Minibinder substitutions against a Hyphomicrobiales SH3b domain-containing protein

The starting design was a 79-residue minibinder that laid its first strand and two helices against the glycine-rich strands of its target, an SH3b domain-containing protein from Hyphomicrobiales. All structures and binding outcomes here were predicted, and none was measured.

Target sequence: MRNIRAFLAAIALGAAAIAATGNTAQAAVTSVTTANVNLRAGPSTSYPAVTTVPAGTAVATYGCTSGYGWCDVSFGTYRGWMSSSYLQTVYNGRPVVVTPAVAPAVGITVVNFNRAYWDRYYRAYPWYAQWNRYPAGAAAVRGGTVAGPNGTVARGGAIVGPAGNHVRGGAVTGPDGNTVRGGTVCGPHGCAQGAVGPNGGIWHR

Starting binder sequence: GETLIMTIHRETLKDVAREFVPALRGKEGDLSDDEMRAGVRVIAKVMGFEDETARARVEVTDDPDDPDYVILRITRVPL

Predicted starting complex, target first:
């Protein structure tokens, strides 16, 4: 009975995986708030406030977003994100604002905000189910234009959703102005892809 | 202009619409034809069919060979 054994094995594996995820503990650096400041459920002012932290409060800082604008902080039993503009840490014996120049030197690393973080800390909040209404749940959108030495221009982009759906694609224009456009769309049911060029070349899986 | 033709799983297109079209975020259940086309327009934008110089014309039809799939047609129409 192959299907019955596969079914039971999936259940057992799900229960066992939780205990093995303790990788290196993320080092915490003590910082002090410089104003009454919101601790938010994500790294932007679009996220709900978890609590407000009084000025002059020592907090544990676990890392910051790329660019160091928002930092992952604990305050008592609360966990969340705080604007680095209101955080000072000790550097060479002096309190300094957390900046890209200072943060690596004091051990503050780049960390990510994602659905796993949200699920770990916010299950009890009334807005927990609204992940998709906030910026990180809406999509990561990336794009760029690259010009080649012979007048070739490539324009590309990607959007990636928290459920694993993503769209990638773009356009490549050669020196004669001829353009090929296309990309891929992927989700739990597989991928689809295609491209079309100036001579009407059609390609798909 | 050029027309891209793609065959894609119906549920994948619904998920694209629900994840990436702001008005459809969090919507449950079946999507209307207009809502499905809004999802295709997200795909069209990423693939370079719609920008400051062009609008995408999008069509979605059932795959006659497989009811779980749809056929997308995306045409770039210069402004």
């Amino acid at each position: 009975m192959r299907n019955i054994r596969a079914f039971l094995a999936a259940i057992a594996l799900g229960a066992a995986a939780i205990a093995a995820t303790g990788n290196t503990a993320q080092a915490a650096v003590t910082s002090v708030t410089t104003a009454n400041v919101n601790l938010r459920a994500g790294p932007s002012t679009s996220y709900p406030a978890v609590t407000t932290v009084p000025a002059g409060t020592a907090v544990a800082t676990y890392g910051c977003t790329s660019g160091y604008g928002w930092c992952d902080v604990s305050f008592g039993t609360y966990r969340g994100w705080m604007s680095s503009s209101y955080l000072q840490t000790v550097y060479n014996g002096r309190p300094v604002v957390v900046t890209p120049a200072v943060a690596p030197a004091v051990g503050i690393t780049v960390v990510n905000f994602n659905r796993a973080y949200w699920d770990r800390y916010y299950r009890a909040y009334p807005w927990y189910a609204q992940w998709n209404r906030y910026p990180a749940g809406a999509a990561a959108v990336r794009g760029g234009t690259v010009a080649g030495p012979n007048g070739t221009v490539a324009r590309g982009g990607a959007i990636v959703g928290p459920a694993g759906n993503h769209v990638r694609g773009g356009a490549v224009t050669g020196p004669d102005g001829n353009t090929v456009r296309g990309g891929t769309v992927c989700g739990p049911h597989g991928c689809a892809q295609g491209a079309v060029g100036p001579n009407g070349g059609i390609w798909h899986r | 202009g050029e027309t891209l033709i793609m065959t894609i799983h119906r549920e994948t297109l619904k998920d694209v619409a629900r994840e990436f079209v702001p008005a459809l975020r969090g919507k449950e259940g079946d999507l209307s034809d207009d809502e499905m086309r809004a999802g295709v327009r997200v795909i069209a934008k990423v693939m370079g069919f719609e920008d400051e110089t062009a609008r995408a014309r999008v069509e979605v039809t059932d795959d006659p060979d497989d009811p779980d799939y749809v056929i997308l047609r995306i045409t770039r129409v210069p402004l």

Along the binder's first strand, Leu4, Met6 and Ile8 covered target Val185 and Ala192 to Ala195. From its first helix, Glu19 hydrogen-bonded to target Ala163 and Asn165, while Phe20 lay over target Ile159 to Gly161. The second helix contributed Ile43, Val46 and Met47. Salt bridges joined binder Glu2 to target Arg181, and binder Asp51 and Glu52 to target Arg155.

Candidate 1 combined the binder substitutions Glu11Asn, Asp15Ile, Glu19Ser and Val46Ile, and the calculation strongly disfavored it against the start. It could not be placed reliably on the target. Serine may have been too short to make the hydrogen bonds of Glu19, but the four changes could not be separated. The start remained the running best.

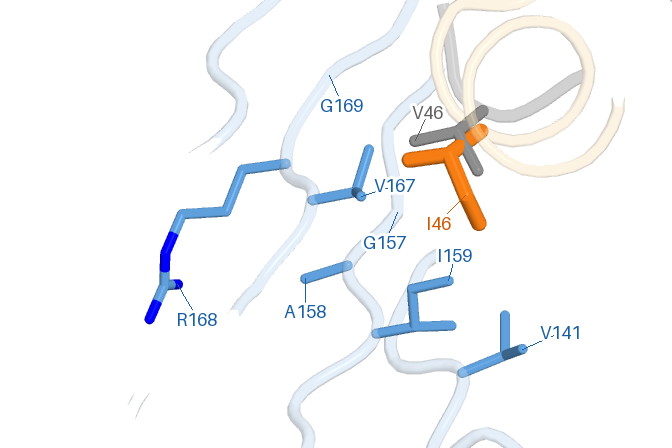
Binder Val46Ile near target Ile159, Val167 and Arg168, with the old side chain gray, the new one orange and target residues blue. In every panel, a dashed line is a polar contact in that particular model; the description keeps to bonds found in a majority of the models.

Candidate 2, Glu2Gln, was favored and became the running best. The salt bridge to target Arg181 became a hydrogen bond, contact with target Val196 persisted, and the glutamine added hydrogen bonds to the backbone of target Thr179 and Gly197. An amide can donate hydrogen bonds as well as accept them, which probably suited this site better than a carboxylate.

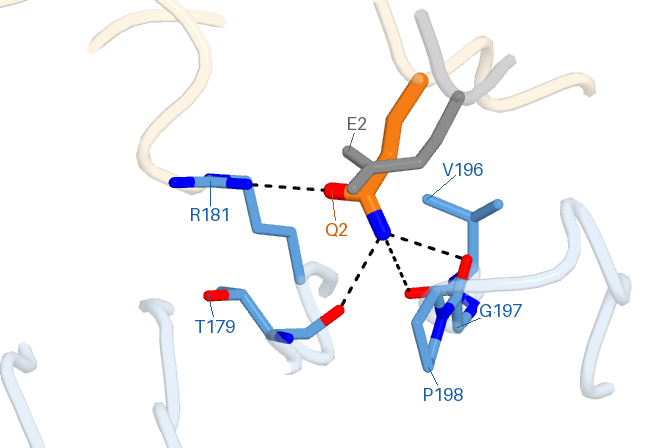
Binder Glu2Gln with target Thr179, Arg181, Val196 and Gly197.

Candidate 3 added Gly48Asp, which the calculation favored. In the loop after the second helix, the aspartate kept glycine's backbone hydrogen bond to target Arg181, formed salt bridges with target Arg155 and Arg181, and rested against target Gly170 and Ala171. Binder Glu52 gave up its bridge to Arg155 and met target Asn38 and Arg40 instead. An acid within reach of both arginines likely explained the gain, and Asp48 was carried forward.

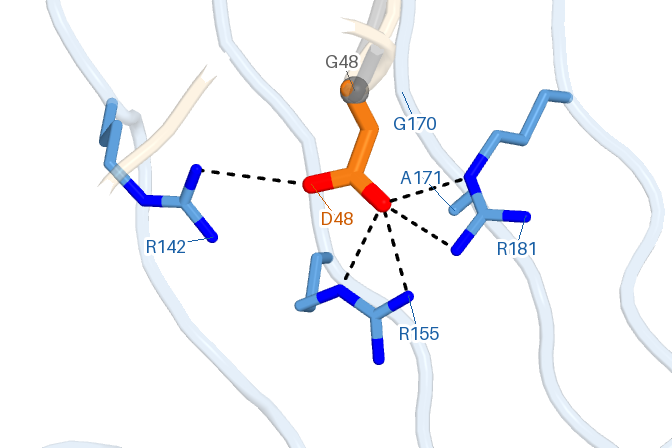
Binder Gly48Asp near target Arg155 and Arg181, with the old binder overlaid on the new pose.

Candidate 4, Arg25Trp, was disfavored and dropped. This loop arginine had only grazed target Gly137 and Ala138, and tryptophan found no lasting partner. Binder Glu19 and Phe20 also lost packing against target Ala163 and Asn165, respectively, so the ring may have unsettled the first helix.

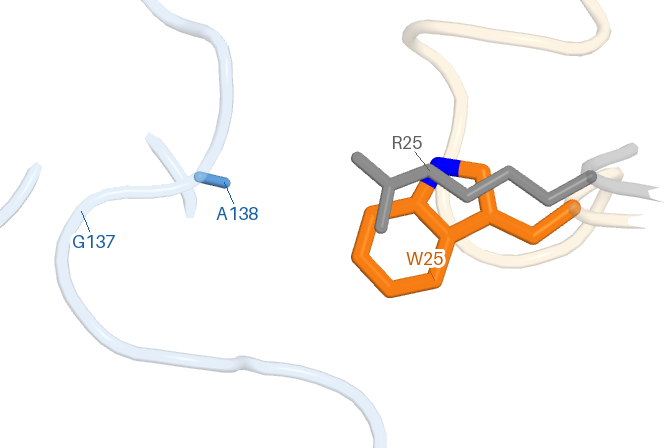
Binder Arg25Trp beside target Gly137 and Ala138.

Candidate 5 brought together Thr3Trp, Glu19Leu, Arg25Gln and Arg76Glu, and was heavily disfavored. No dependable complex emerged. Leucine could not have reproduced the side-chain hydrogen bonding of Glu19 around target Ala163 and Asn165, though any of the other substitutions might have contributed. None was kept.

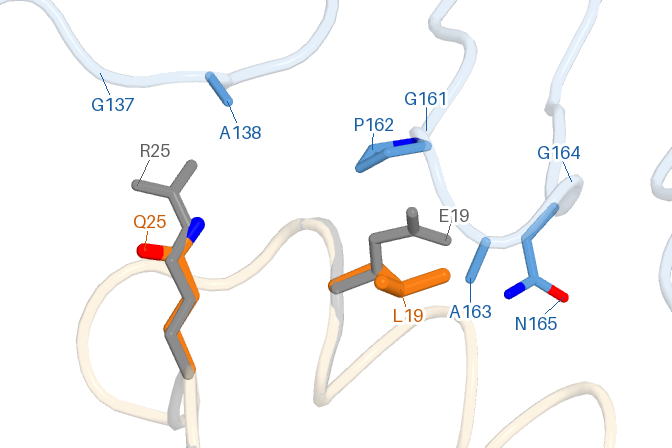
Binder Glu19Leu and Arg25Gln, overlaid on the earlier pose, near target Gly137, Ala163 and Asn165.

Candidate 6, Leu4Met, was neither favored nor disfavored, so the running best stood. Methionine lay on target Gly194 and Ala195 just as leucine had, suggesting that either nonpolar side chain could fill this strand position.

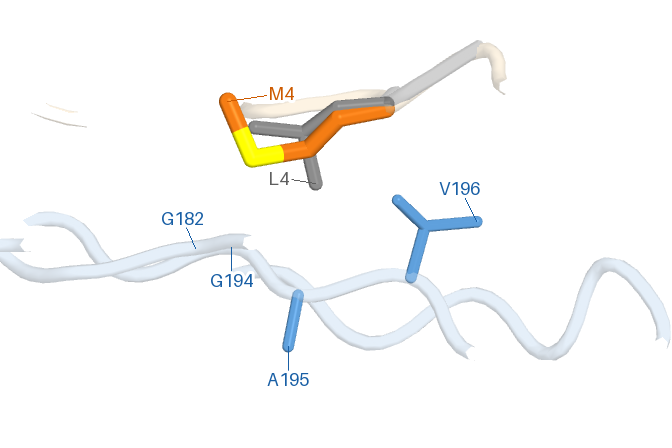
Binder Leu4Met with target Gly182, Gly194 and Ala195.

Candidate 7 carried Leu4Tyr, Met47Val, Glu52His and Leu79Tyr, and the calculation disfavored it by a wide margin. All four original residues had touched the target: Leu4 at Gly194 and Ala195, Met47 along Gly182 to Thr184, Glu52 through a salt bridge to Arg40, and Leu79 around Asn36. The variant's placement was too uncertain to show which change mattered, and it was discarded.

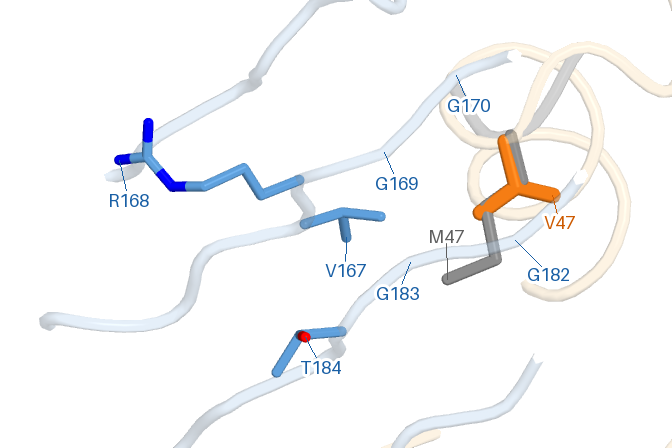
Binder Met47Val, overlaid on the earlier pose, near target Gly182, Gly183 and Thr184.

Candidate 8, Leu79Met, came out about level with the running best and was not adopted. The binder's terminal residue retained its backbone hydrogen bond to target Asn36 and its contact with Asn38, but left target Val37 and Thr52. That packing apparently counted for little.

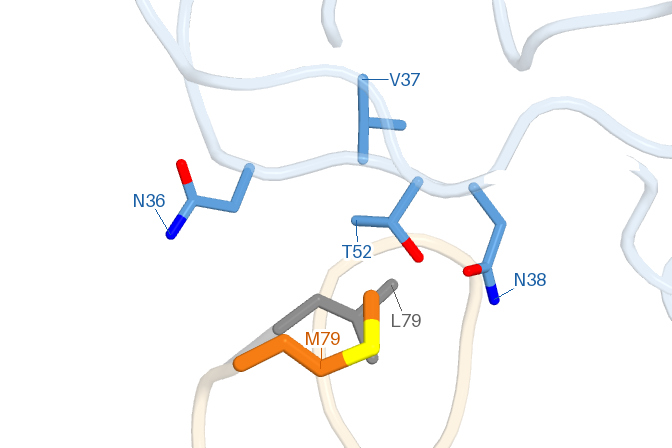
Binder Leu79Met with target Asn36, Val37, Asn38 and Thr52.

Candidate 9 was Val46Ile alone, and the calculation was essentially indifferent. Isoleucine kept the second helix's contacts with target Val167 to Gly169 and also reached target Gly157 to Ile159, with no predicted benefit. This made it an unlikely sole cause of the result in candidate 1. Val46 stayed.

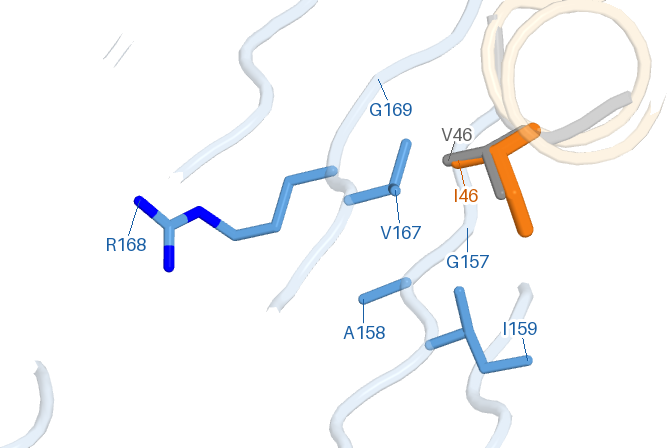
Binder Val46Ile near target Ile159 and Val167, with the old binder overlaid on the new pose.

Candidate 10, Phe20Tyr, was disfavored and set aside. Tyrosine made new hydrogen bonds to the backbone of target Val160 and Gly161, but along the same helix binder Glu11, Val16 and Glu19 lost packing against target His189, Val167 and Ala163, respectively. Accommodating the hydroxyl may have cost more than its bonds returned.

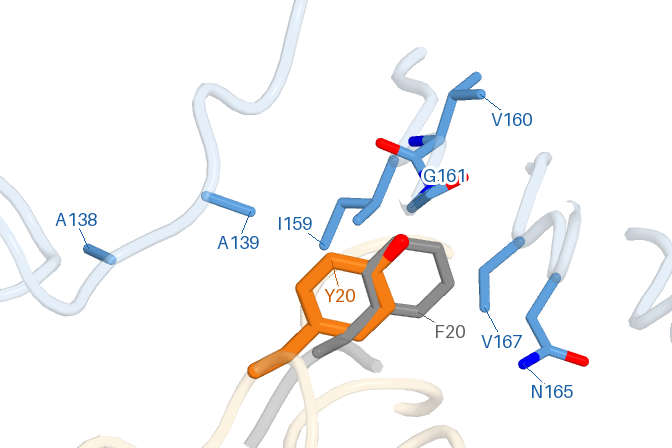
Binder Phe20Tyr with target Ile159, Val160 and Gly161.

Candidate 11 combined Leu4Met, Thr12Ser, Phe20Leu and Met47Thr, and was favored by the calculation. Where Thr12 had only brushed the target, Ser12 sat against target Gly187 and hydrogen-bonded to the backbone of His189, while binder Asp15 gained contact with Pro188 in the same target loop. Met4 additionally reached target Gly182, Leu20 lay on target Ile159 and His166, and Thr47 kept only Gly182 of its former partners. Smaller side chains may have let the helices settle more comfortably, but no single substitution could be credited, and Leu4Met alone had been neutral. All four entered the running best.

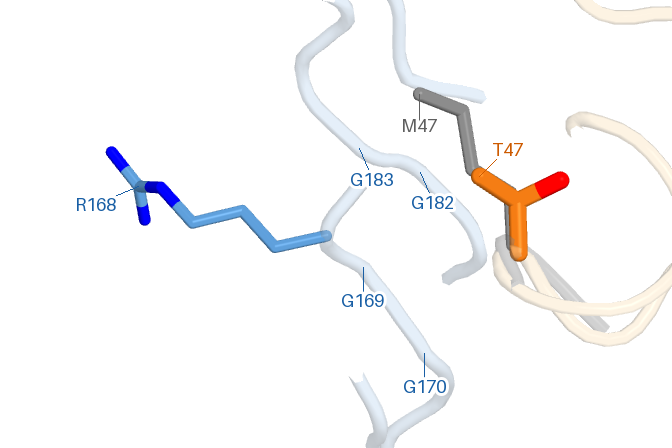
Binder Met47Thr near target Gly182 and Gly183, with the old binder overlaid on the new pose.

Candidate 12, with Ile5Val, Arg25Tyr, Glu28Phe and Asp30Glu, was disfavored and not retained. Val5 held on to target Ile202 and added His204, but none of the three new loop residues engaged the target consistently. The contact of Arg25 with target Gly137 disappeared, as did the hydrogen bond from binder Glu19 to the backbone of target Asn165. Either loss might have mattered.

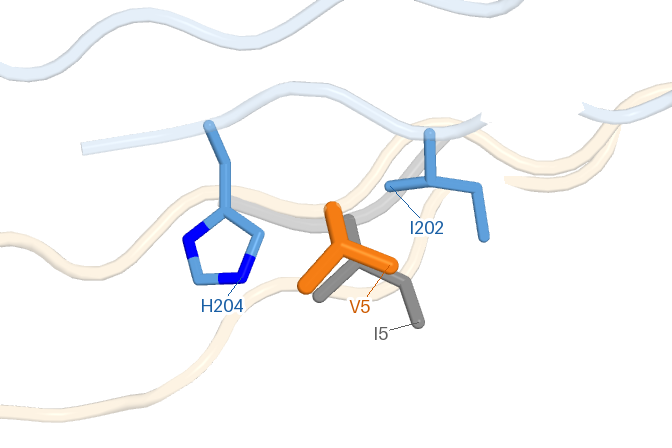
Binder Ile5Val with target Ile202 and His204.

Candidate 13 introduced Val46Pro and was strongly disfavored, leaving the running best unchanged. Valine had rested on target Val167 to Gly169, whereas the variant had no trustworthy binding pose. Since isoleucine had been tolerated here, the likely cause was proline's rigid ring and missing backbone amide hydrogen distorting the second helix.

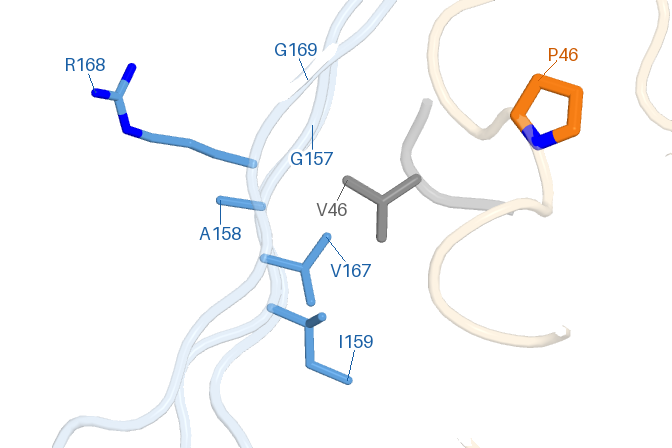
Binder Val46Pro, overlaid on the earlier pose, near target Val167, Arg168 and Gly169.

Candidate 14, Ser12Asn, was disfavored. Asparagine kept the hydrogen bond to the backbone of target His189 and added one to Gly190. However, binder Asp15 lost target Pro188, and binder Met6 and Val16 returned to their earlier target partners, Ala192 and Val167. The larger residue may have undone part of the seating reached in candidate 11. Ser12 was retained.

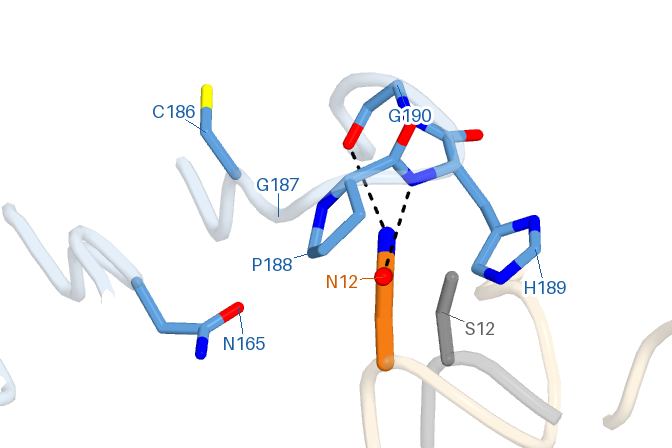
Binder Ser12Asn with target Gly187, Pro188, His189 and Gly190.

Candidate 15 was Glu19Ile, which the calculation heavily disfavored. Glutamate had lain along target Gly161 to Ala163, hydrogen-bonding to the backbone of target Ala163 and Asn165 and to the Asn165 side chain. Isoleucine merely touched Asn165, the binder shifted, and its Leu20 lost target His166. These polar bonds therefore seemed to anchor the pose, consistent with candidates 1 and 5, which had also replaced Glu19. The glutamate stayed.

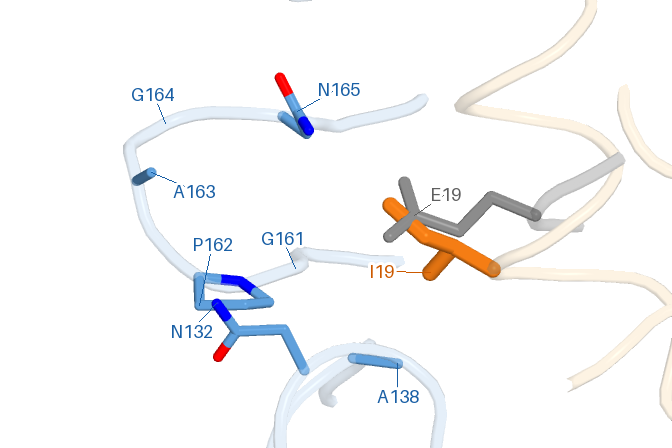
Binder Glu19Ile with target Gly161, Pro162, Ala163 and Asn165.

The best design overall was candidate 11, carrying Glu2Gln, Leu4Met, Thr12Ser, Phe20Leu, Met47Thr and Gly48Asp. It was strongly favored over the start, and its interface was predicted with confidence.

Final binder sequence: GQTMIMTIHRESLKDVARELVPALRGKEGDLSDDEMRAGVRVIAKVTDFEDETARARVEVTDDPDDPDYVILRITRVPL

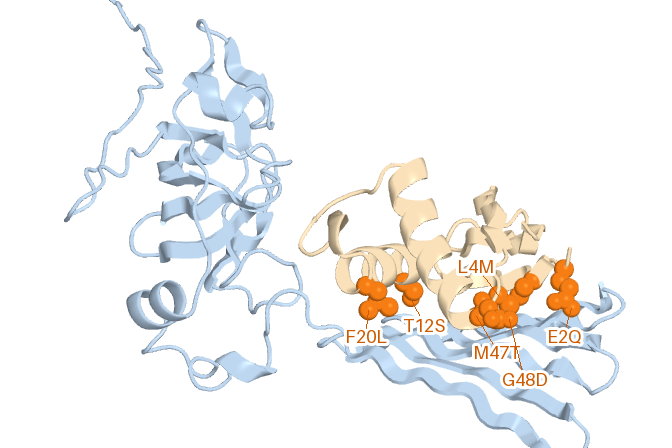
The whole final complex, with the target pale blue, the binder pale orange and side chains that differ from the start as orange spheres.

Taken together, the predictions favored a binder that covered the target's glycine-rich strands with nonpolar side chains, here Met4, Ile5, Met6, Ile8, Val16, Leu20, Ile43, Val46 and Phe49, and secured the edges with polar ones. The best-supported polar choices were glutamate at binder position 19 for target Ala163 and Asn165, aspartate at 48 for target Arg155 and Arg181, and glutamine at 2 for Arg181 and the nearby target backbone. At binder position 12, a small serine was preferred to asparagine against the target's His189 loop. Leu20 and Thr47 were favored only as part of a group.

The predictions argued against replacing binder Glu19, putting proline at 46, adding a ring hydroxyl at 20, or placing a bulky aromatic at loop position 25. Extra packing or hydrogen bonds did not by themselves improve predicted binding, particularly when the first helix lost contacts in exchange.